Antibody Fv substitutions against an SCP2 domain-containing protein

The target is an SCP2 domain-containing protein from Oceanospirillales: MKFRLLLIGLGFLMKRASSNNPAFIKKLEGKDMSFEISSDDGVCRAFRVKDNKVSSSGGQAKDPEFCLRFNTAEEGFKALTAKNAQLAFMKGIQDKTIRVEGNPMSLMWFQGIAGMVVPKKKKKKKKEAA

The starting Fv, numbered sequentially along each chain: VH: EVQLVQSGAEVKKPGASVKVSCKASGYDLDEFKQYWVRQAPGQGLEWIGEINSFFRVDNFNEKFKSRATLTVDTSTSTAYLELSSLRSEDTAVYYCARHPPNSYWGQGTLVTVSS VL: DIQMTQSPSSLSASVGDRVTITCKASQNIYQQIAWFQQKPGKAPKGLIRSADILLSGVPSRFSGSGSGTDFTLTISSLQPEDFATYYCQQDNKRPLTFGQGTKVEIK

Structure prediction before any mutation:
Amino acid sequence: MKFRLLLIGLGFLMKRASSNNPAFIKKLEGKDMSFEISSDDGVCRAFRVKDNKVSSSGGQAKDPEFCLRFNTAEEGFKALTAKNAQLAFMKGIQDKTIRVEGNPMSLMWFQGIAGMVVPKKKKKKKKEAA
Amino acid sequence: EVQLVQSGAEVKKPGASVKVSCKASGYDLDEFKQYWVRQAPGQGLEWIGEINSFFRVDNFNEKFKSRATLTVDTSTSTAYLELSSLRSEDTAVYYCARHPPNSYWGQGTLVTVSS
Amino acid sequence: DIQMTQSPSSLSASVGDRVTITCKASQNIYQQIAWFQQKPGKAPKGLIRSADILLSGVPSRFSGSGSGTDFTLTISSLQPEDFATYYCQQDNKRPLTFGQGTKVEIK
């Protein structure tokens, strides 16, 4: 549930940023491609980048430039909302709980633009997160 | 256009090693995983392993893990499978493939192991 | 390891027939399954990814369905070029595993 809603929200936030955030729009320049984010437990969302705009839809992308796959929706949510998302992604890739398929440079680009729009989880010390 | 061209057929004796090449064109090997699959005569498909050269991560079917090595030479756009300690059961056609999508395969390399 | 069991092992059919091939996984793979076509002496060709997504360039007479452990490949109207062996493959967990294949022959 959380991961599916996060990806839907990400799509809306990126679409909005492509209309009103010059730094975000600059990151979209020259791109004409699709990408896909999924978890092995059934969450999947397609993203389309064209004409300095981002749109998204439920389901799989056709001919994606890259796919970002998580073993579970919970792991996907935690990775995308982590305080240090770059570290979480690298650890997940080495631990084989996160798989990047297609162009890995696109992952770095994705992390950059997602970081402009994704709200962070409220900081809770200890128990669950630590 | 994406194309994978493999090295030619090989005949080996038991205990030897073989190295099969897979030259890619139409894409950069660092952009996708390379899969290796084999097919014994008259049999089905068997996954050997995969390599993601950008992240330097590989995975093997446990059956091959001690004998198989996957490498990529990005300067020549060529992926390699090396299989050591060959047995007659290793006689098969060996395929490389790009993932995802798994719609691009090399033409196959017949490796025959006989005494 | 996840076992993939195809049924039937072979079938005979005529041009125009509706052909259905099934694949069962030994555990839940959600929709992480692909289908391939292989003709004699040729490399496999991808048809479907993620249970029901047709790959680019594949004719619309091919379709896939299923989730969990039970999956189906359907050819709605068999054509002469469709006589081949078909394989399913799970992509949920390593090692990746294939079904044993289904040979579709001309009746």
């Amino acid at each position: 549930m959380k991961f599916r809603l996060l990806l839907i929200g990400l799509g809306f936030l990126m679409k909005r940023a492509s209309s009103n955030n010059p730094a975000f729009i600059k990151k979209l320049e020259g791109k004409d491609m699709s990408f896909e984010i999924s978890s092995d437990d059934g969450v999947c969302r397609a993203f389309r980048v064209k004409d300095n705009k981002v749109s998204s839809s439920g389901g799989q992308a056709k001919d994606p430039e890259f796919c970002l796959r998580f073993n579970t929706a919970e792991e996907g949510f935690k990775a995308l909302t982590a305080k240090n998302a770059q570290l979480a992604f690298m650890k997940g890739i080495q631990d084989k709980t996160i798989r990047v398929e297609g162009n890995p440079m696109s992952l770095m680009w994705f992390q950059g633009i997602a970081g402009m729009v994704v709200p962070k989880k409220k900081k809770k010390k200890k128990k669950e997160a630590a | 256009e994406v194309q994978l061209v493999q090295s030619g057929a090989e005949v080996k004796k038991p205990g030897a090693s073989v190295k099969v090449s897979c030259k890619a064109s139409g894409y950069d090997l660092d952009e996708f995983k390379q899969y290796w699959v084999r097919q014994a005569p008259g049999q089905g498909l068997e996954w050997i392993g995969e390599i993601n050269s950008f992240f330097r991560v590989d995975n093997f079917n446990e059956k091959f893990k001690s004998r198989a090595t996957l490498t990529v030479d990005t300067s020549t756009s060529t992926a390699y499978l090396e299989l050591s300690s060959l047995r007659s059961e290793d006689t098969a056609v060996y395929y490389c493939a790009r993932h995802p999508p798994n719609s691009y395969w090399g033409q196959g390399t017949l490796v025959t192991v006989s005494s | 390891d996840i076992q993939m069991t195809q049924s039937p092992s072979s079938l005979s059919a005529s041009v125009g027939d509706r052909v259905t091939i099934t694949c069962k996984a030994s555990q839940n793979i959600y929709q992480q399954i692909a289908w391939f076509q292989q003709k004699p002496g040729k490399a496999p060709k991808g048809l479907i990814r993620s249970a029901d997504i047709l790959l680019s360039g594949v004719p619309s007479r091919f379709s896939g369905s299923g989730s969990g452990t039970d999956f189906t490949l359907t050819i709605s109207s068999l054509q002469p070029e469709d006589f081949a062996t078909y394989y399913c493959q799970q992509d949920n967990k390593r090692p990746l595993t294939f079904g044993q294949g289904t040979k579709v022959e001309i009746k």

All structures and binding changes here come from computer prediction of each variant's interface, not from measurement.

1. Q: What happens with VH p.Asp30Pro (CDR-H1), VH p.Phe54Pro (CDR-H2) and VL p.Arg49Lys (framework)? A: The predicted effect is strongly negative. Originally, VH Asp30 grazes the target, VH Phe54 rests on target Pro104 and Met105, and VL Arg49 forms a salt bridge with target Glu36 and hydrogen bonds to Gln60 and Ala61. The variant cannot be placed reliably, so its contacts are unknown, though prolines may strain the loops. The starting Fv remains the working design.

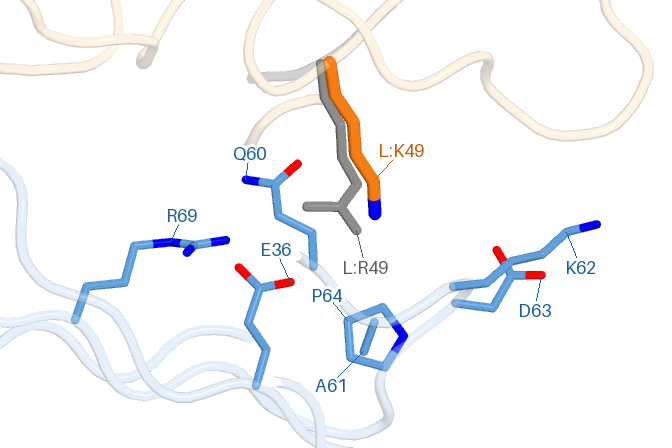
VL p.Arg49Lys, overlaid on the earlier pose near target Glu36, Gln60 and Ala61, with the old side chain gray, the new one orange and target residues blue. Throughout, dashed lines are the polar contacts of just the one model drawn; the text goes by what most predictions agree on, which may be fewer bonds.

2. Q: How do VH p.Phe32Leu (CDR-H1), VH p.Asn59Ser (CDR-H2) and VL p.Tyr30Phe (CDR-L1) fare? A: Their predicted effect is negative. The original residues touch target Gly102, Lys96 and Asp40–Asp41, respectively. Smaller side chains might weaken those contacts, but the variant's pose is too uncertain to tell. None is kept.

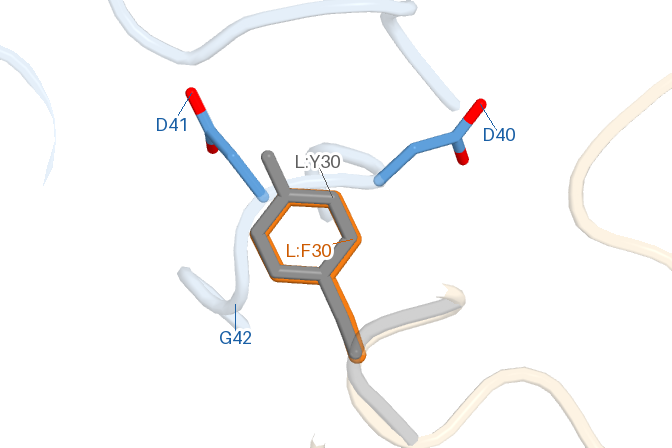
VL p.Tyr30Phe, overlaid on the earlier pose beside target Asp40, Asp41 and Gly42.

3. Q: What comes of VH p.Glu31Asn (CDR-H1), VH p.Pro101Arg (CDR-H3) and VL p.Gln32Tyr (CDR-L1)? A: The predicted effect is positive. VH Asn31 lies against target Asn103 and Pro104, without the glutamate's backbone hydrogen bonds. Where proline made no lasting contact, VH Arg101 reaches an acidic target loop, pairing with Asp63 and bonding to the Pro64 backbone. VL Gln32 only brushed target Asp40, whereas tyrosine spreads over Asp40, Gln60 and Arg69 and hydrogen-bonds to the Ser39 and Val43 backbones. Matched charge and added surface plausibly help, and all three enter the working design.

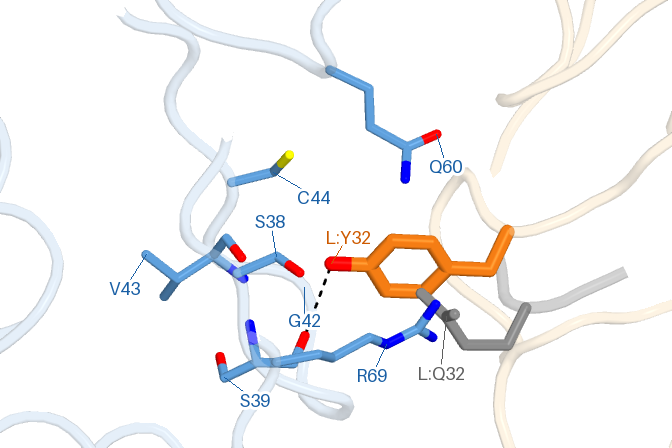
VL p.Gln32Tyr among target Ser39, Val43, Gln60 and Arg69.

4. Q: What does VH p.Asn59Gln (CDR-H2) do alone? A: It has a positive predicted effect. Asparagine by now only skims target Lys96, and the longer glutamine skims Lys96 and Arg99. These faint contacts do not explain the gain. The substitution is carried forward.

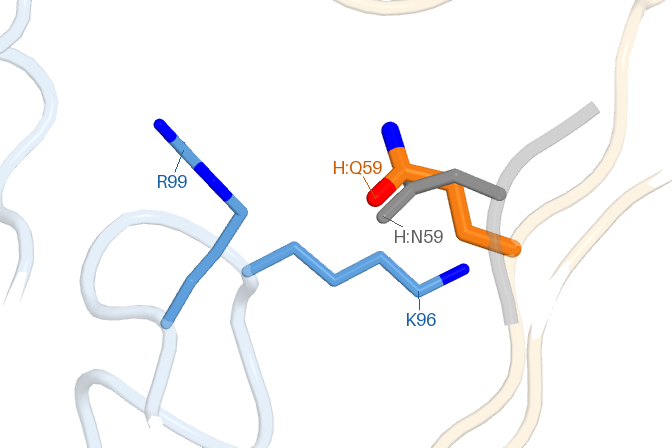
VH p.Asn59Gln near target Lys96 and Arg99.

5. Q: And VL p.Asp91Thr (CDR-L3)? A: The effect on predicted binding is strongly negative. VL Asp91 hydrogen-bonds through its backbone to target Arg69, while threonine holds no stable contact. The Fv shifts, and VH Val57 and VL Tyr30 lose target Lys96 and Asp41, respectively. A negative charge near the target's arginines may help hold the pose. Aspartate stays.

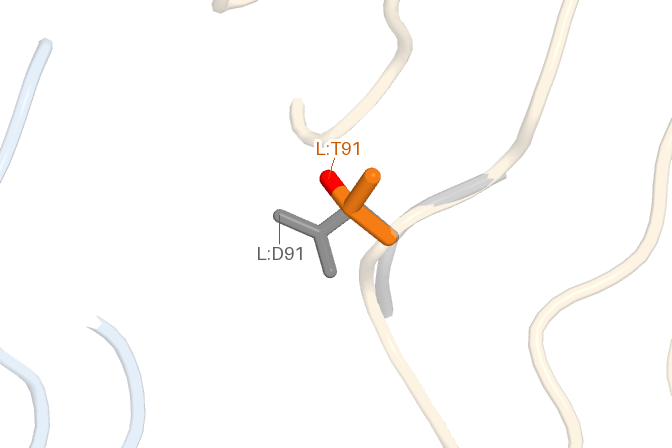
VL p.Asp91Thr, with the old binder overlaid on the new pose and no target residue near enough to draw.

6. Q: What follows from VH p.Arg56Asn (CDR-H2), VH p.Arg101Lys (CDR-H3) and VL p.Arg94Ser (CDR-L3)? A: A large negative effect is predicted. VH Asn56 loses a light touch on target Gln94. VH Lys101 pairs with target Asp63 but lacks arginine's hold on Pro64, and VL Ser94 gives up a salt bridge to target Glu101 with nothing in return. The lost contacts may add up, and the set is dropped.

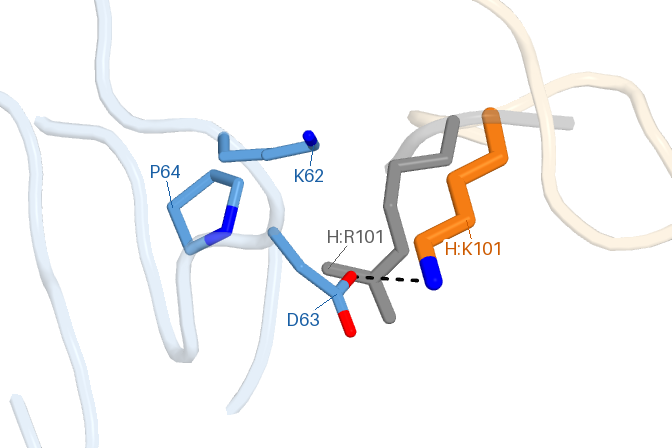
VH p.Arg101Lys beside target Lys62, Asp63 and Pro64.

7. Q: How does the Fv respond to VL p.Tyr30Arg and p.Tyr32Asn (CDR-L1) with VL p.Arg49Lys (framework)? A: The predicted effect is markedly negative. VL Arg30 abandons target Asp41 and Gly42, and VL Asn32 replaces the ring's broad contact with a hydrogen bond to target Gln60. VL Lys49 pairs with target Asp63 instead of Glu36. Losing the aromatic surface probably contributes. The working design is unchanged.

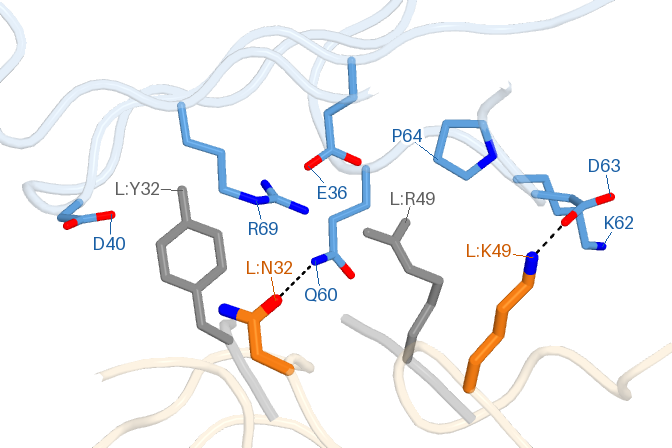
VL p.Tyr32Asn and p.Arg49Lys near target Glu36, Asp40, Gln60 and Asp63.

8. Q: What about VH p.Phe54Tyr and p.Phe55Asn (CDR-H2) with VL p.Leu54Tyr (CDR-L2)? A: Here the predicted effect is strongly negative. In the working design, the phenylalanines cover a hydrophobic target patch of Met90, Ile93, Val100, Pro104 and Met108, while VL Leu54 grazes target Lys62. Polar groups likely suit that patch poorly, but no dependable pose emerges to check this. All three are discarded.

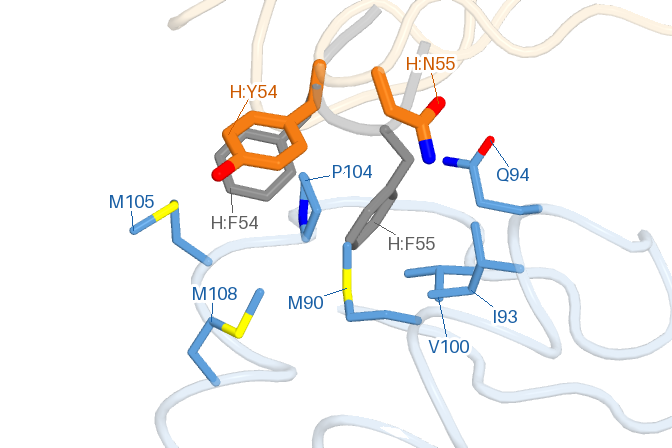
VH p.Phe55Asn and p.Phe54Tyr, overlaid on the earlier pose by target Ile93, Val100, Pro104 and Met108.

9. Q: What results from VH p.Pro100Lys (CDR-H3), VL p.Tyr30Arg (CDR-L1) and VL p.Leu55Tyr (CDR-L2)? A: Prediction gives a large negative effect. VH Lys100 gains a salt bridge to target Glu65, where proline only brushed Glu101. VL Arg30 trades contact with target Asp41 and Gly42 for a bond to the Ser39 backbone, and VL Tyr55 loses a faint contact with target Lys62. The retained VH Arg101 and VL Tyr32 also lose bonds to the target's backbone, perhaps outweighing the new pairing. Nothing is kept.

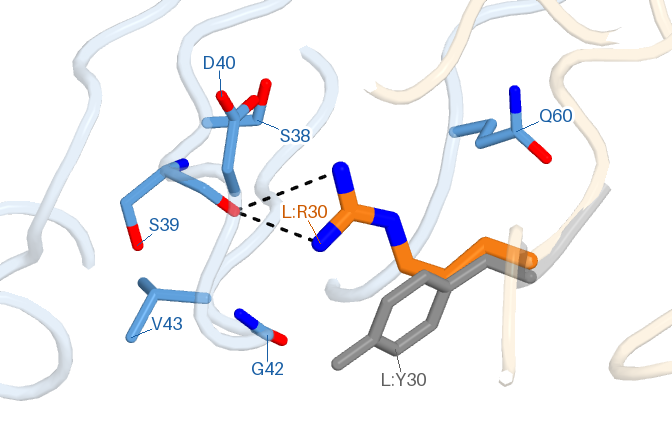
VL p.Tyr30Arg near target Ser39, Asp40 and Gly42, with the old binder overlaid on the new pose.

10. Q: How do VH p.Asn52Phe (CDR-H2), VH p.Pro100Phe (CDR-H3) and VL p.Arg94Tyr (CDR-L3) fare? A: Together they have a positive predicted effect. VH Phe52 exchanges a hydrogen bond to the target Val100 backbone for packing against Val100 and Pro104. VH Phe100 reaches far more than proline did, touching target Pro64, Phe66, Cys67, Glu101 and Gly102. VL Tyr94 forgoes the salt bridge to target Glu101 but lies against Arg99, removing a like-charge pairing. Burying more nonpolar surface is a likely reason, though the individual shares are unknown. All three join the working design.

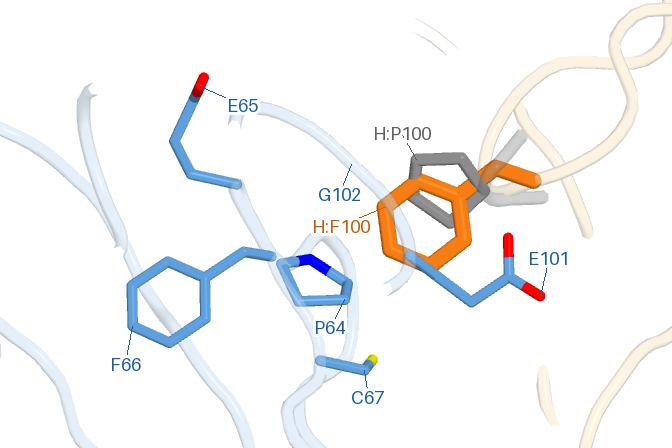
VH p.Pro100Phe against target Pro64, Phe66, Cys67 and Glu101.

11. Q: What do VL p.Tyr30Leu (CDR-L1), p.Ile53Tyr (CDR-L2) and p.Asn92Phe (CDR-L3) bring? A: The predicted effect is neutral. VL Leu30 keeps target Asp40 but loses Asp41 and Gly42. VL Tyr53 gives up target Gln60 and hydrogen-bonds to Asp63, as VH Arg101 loses contacts there. VL Phe92 rests on target Asp40 instead of bonding to it, and its backbone bonds to Arg69 and Arg99. Gains and losses seem to cancel, and the set is not adopted.

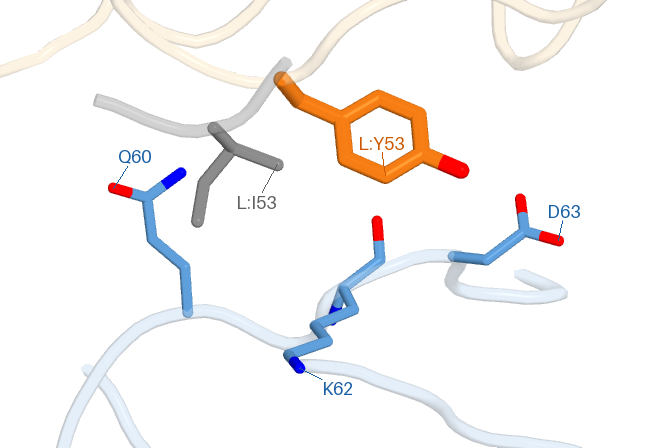
VL p.Ile53Tyr beside target Gln60, Lys62 and Asp63.

12. Q: What does VH p.Phe32Tyr (CDR-H1) do alone? A: Its predicted effect is negligible. Phenylalanine touches target Gly102 and tyrosine makes no persistent contact, suggesting that this contact matters little. Phenylalanine stays.

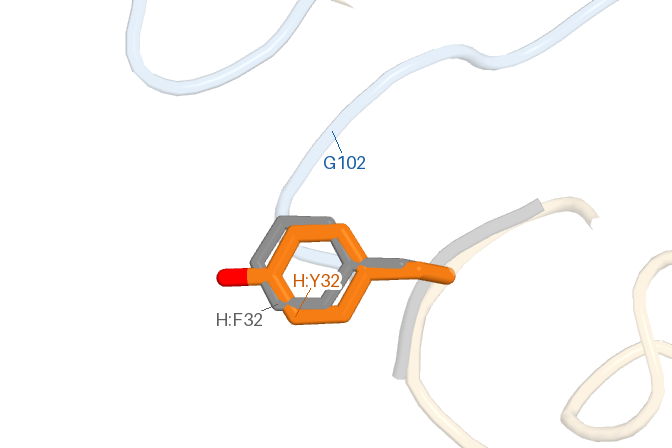
VH p.Phe32Tyr near target Gly102.

13. Q: What happens with VH p.Gln59Asn (CDR-H2) plus VL p.Gln31Tyr and p.Ile33Leu (CDR-L1)? A: Little effect is predicted either way. VH Asn59 and VL Tyr31 firm up faint contacts with target Lys96 and Gln60, respectively, while VL position 33 stays off the target. VL Arg49 loses its salt bridge to target Glu36, possibly offsetting this. The working design stands.

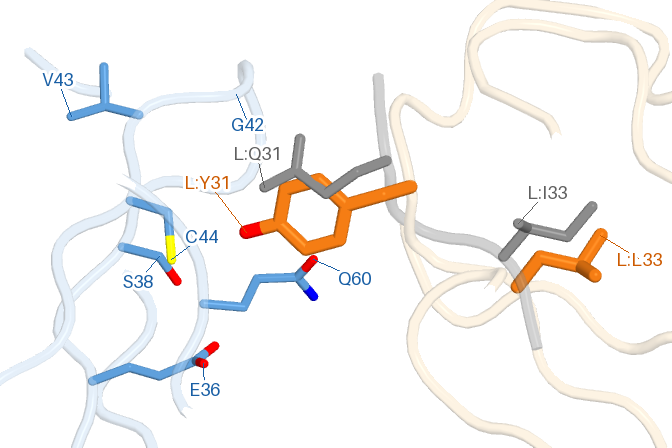
VL p.Gln31Tyr and p.Ile33Leu, with target Glu36, Cys44 and Gln60.

14. Q: And VL p.Gln31Tyr (CDR-L1), p.Ile53Tyr (CDR-L2) and p.Asn92Phe (CDR-L3)? A: The predicted effect is neutral. VL Tyr31 adds a hydrogen bond to target Glu36, VL Tyr53 moves from target Gln60 and Lys62 to Asp63, and VL Phe92 repeats its contacts from trial 11. VH Arg101 again loses contacts with target Asp63, so the tyrosine may simply compete with it. None is retained.

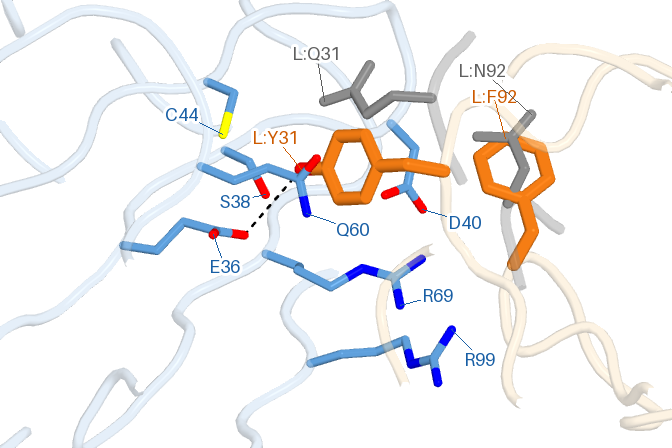
VL p.Asn92Phe and p.Gln31Tyr among target Glu36, Asp40, Gln60, Arg69 and Arg99.

15. Q: What comes of VH p.Gln59Asn (CDR-H2), VL p.Ile53Tyr (CDR-L2) and VL p.Lys93Ser (CDR-L3)? A: A negative effect is predicted. VH Asn59 meets target Lys96, VL Tyr53 keeps target Lys62 but not Gln60, and VL Ser93 loses light contact with target Asp40 and Asn71. The neighboring VL Asn92 also loses its bond to target Asp40. The first two substitutions appear in neutral trials, which casts suspicion on the serine without isolating it. The set is dropped.

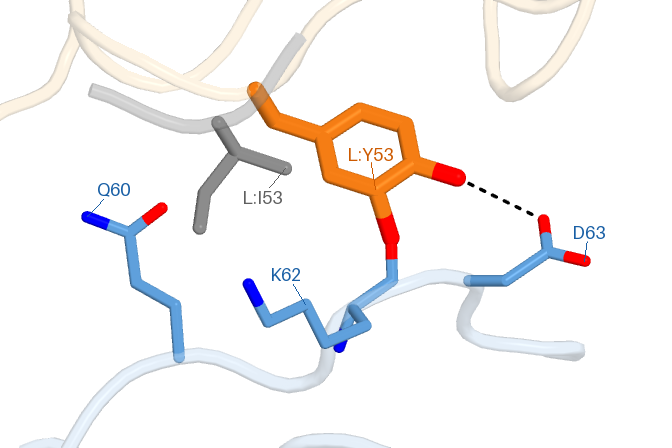
VL p.Ile53Tyr near target Gln60, Lys62 and Asp63.

16. Q: What does VL p.Gln31Tyr (CDR-L1) do alone? A: The predicted effect is neutral. The ring settles on target Cys44 and Gln60, which glutamine only brushed, but VH Lys33 and Tyr35 lose contacts with target Glu101, perhaps cancelling the benefit. Glutamine stays.

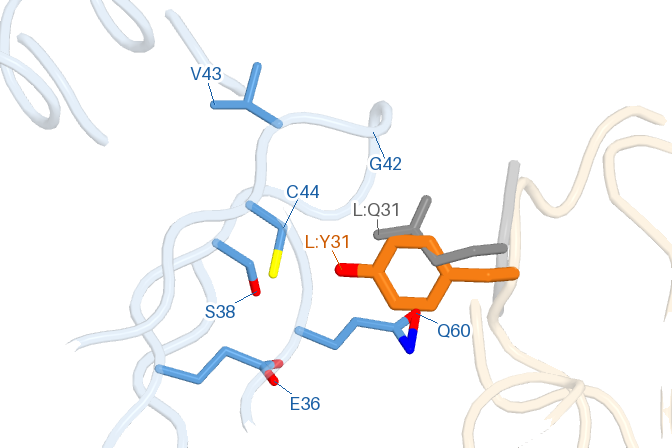
VL p.Gln31Tyr beside target Cys44 and Gln60.

The best design overall combines trials 3, 4 and 10, and has a confidently modelled interface and much better predicted binding than the start: VH: EVQLVQSGAEVKKPGASVKVSCKASGYDLDNFKQYWVRQAPGQGLEWIGEIFSFFRVDQFNEKFKSRATLTVDTSTSTAYLELSSLRSEDTAVYYCARHFRNSYWGQGTLVTVSS VL: DIQMTQSPSSLSASVGDRVTITCKASQNIYQYIAWFQQKPGKAPKGLIRSADILLSGVPSRFSGSGSGTDFTLTISSLQPEDFATYYCQQDNKYPLTFGQGTKVEIK

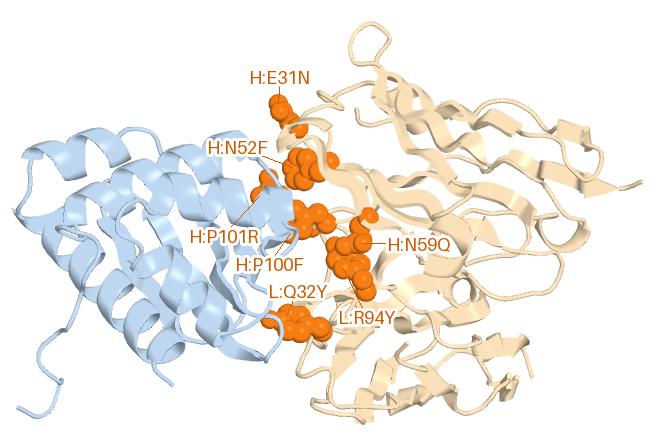
The final complex, with the target pale blue, the binder pale orange and side chains that differ from the start as orange spheres.

The predictions favor aromatic rings on the target's nonpolar surfaces: VH Phe52, Phe54 and Phe55 over Ile93, Val100, Pro104 and Met108, and VH Phe100 by Pro64, Phe66 and Cys67. They favor tyrosines at VL 30 and 32 along the target's Ser39–Gly42 stretch, and at VL 94 against target Arg99. Complementary charges complete the interface: VH Arg101 with target Asp63 and Glu65, VH Lys33 with target Glu101, VL Arg49 with target Glu36, and VL Asp91 near target Arg69 and Arg99.

Single substitutions support glutamine over asparagine at VH 59 and warn against threonine at VL 91. Less certainly, since these changes come in groups, the predictions disfavor proline or polar residues at VH 54 and 55, lysine in place of VH Arg101 or VL Arg49, and arginine or asparagine in place of the CDR-L1 tyrosines. Extra rings at VL 31, 53 and 92 bring no predicted gain in the variants tried.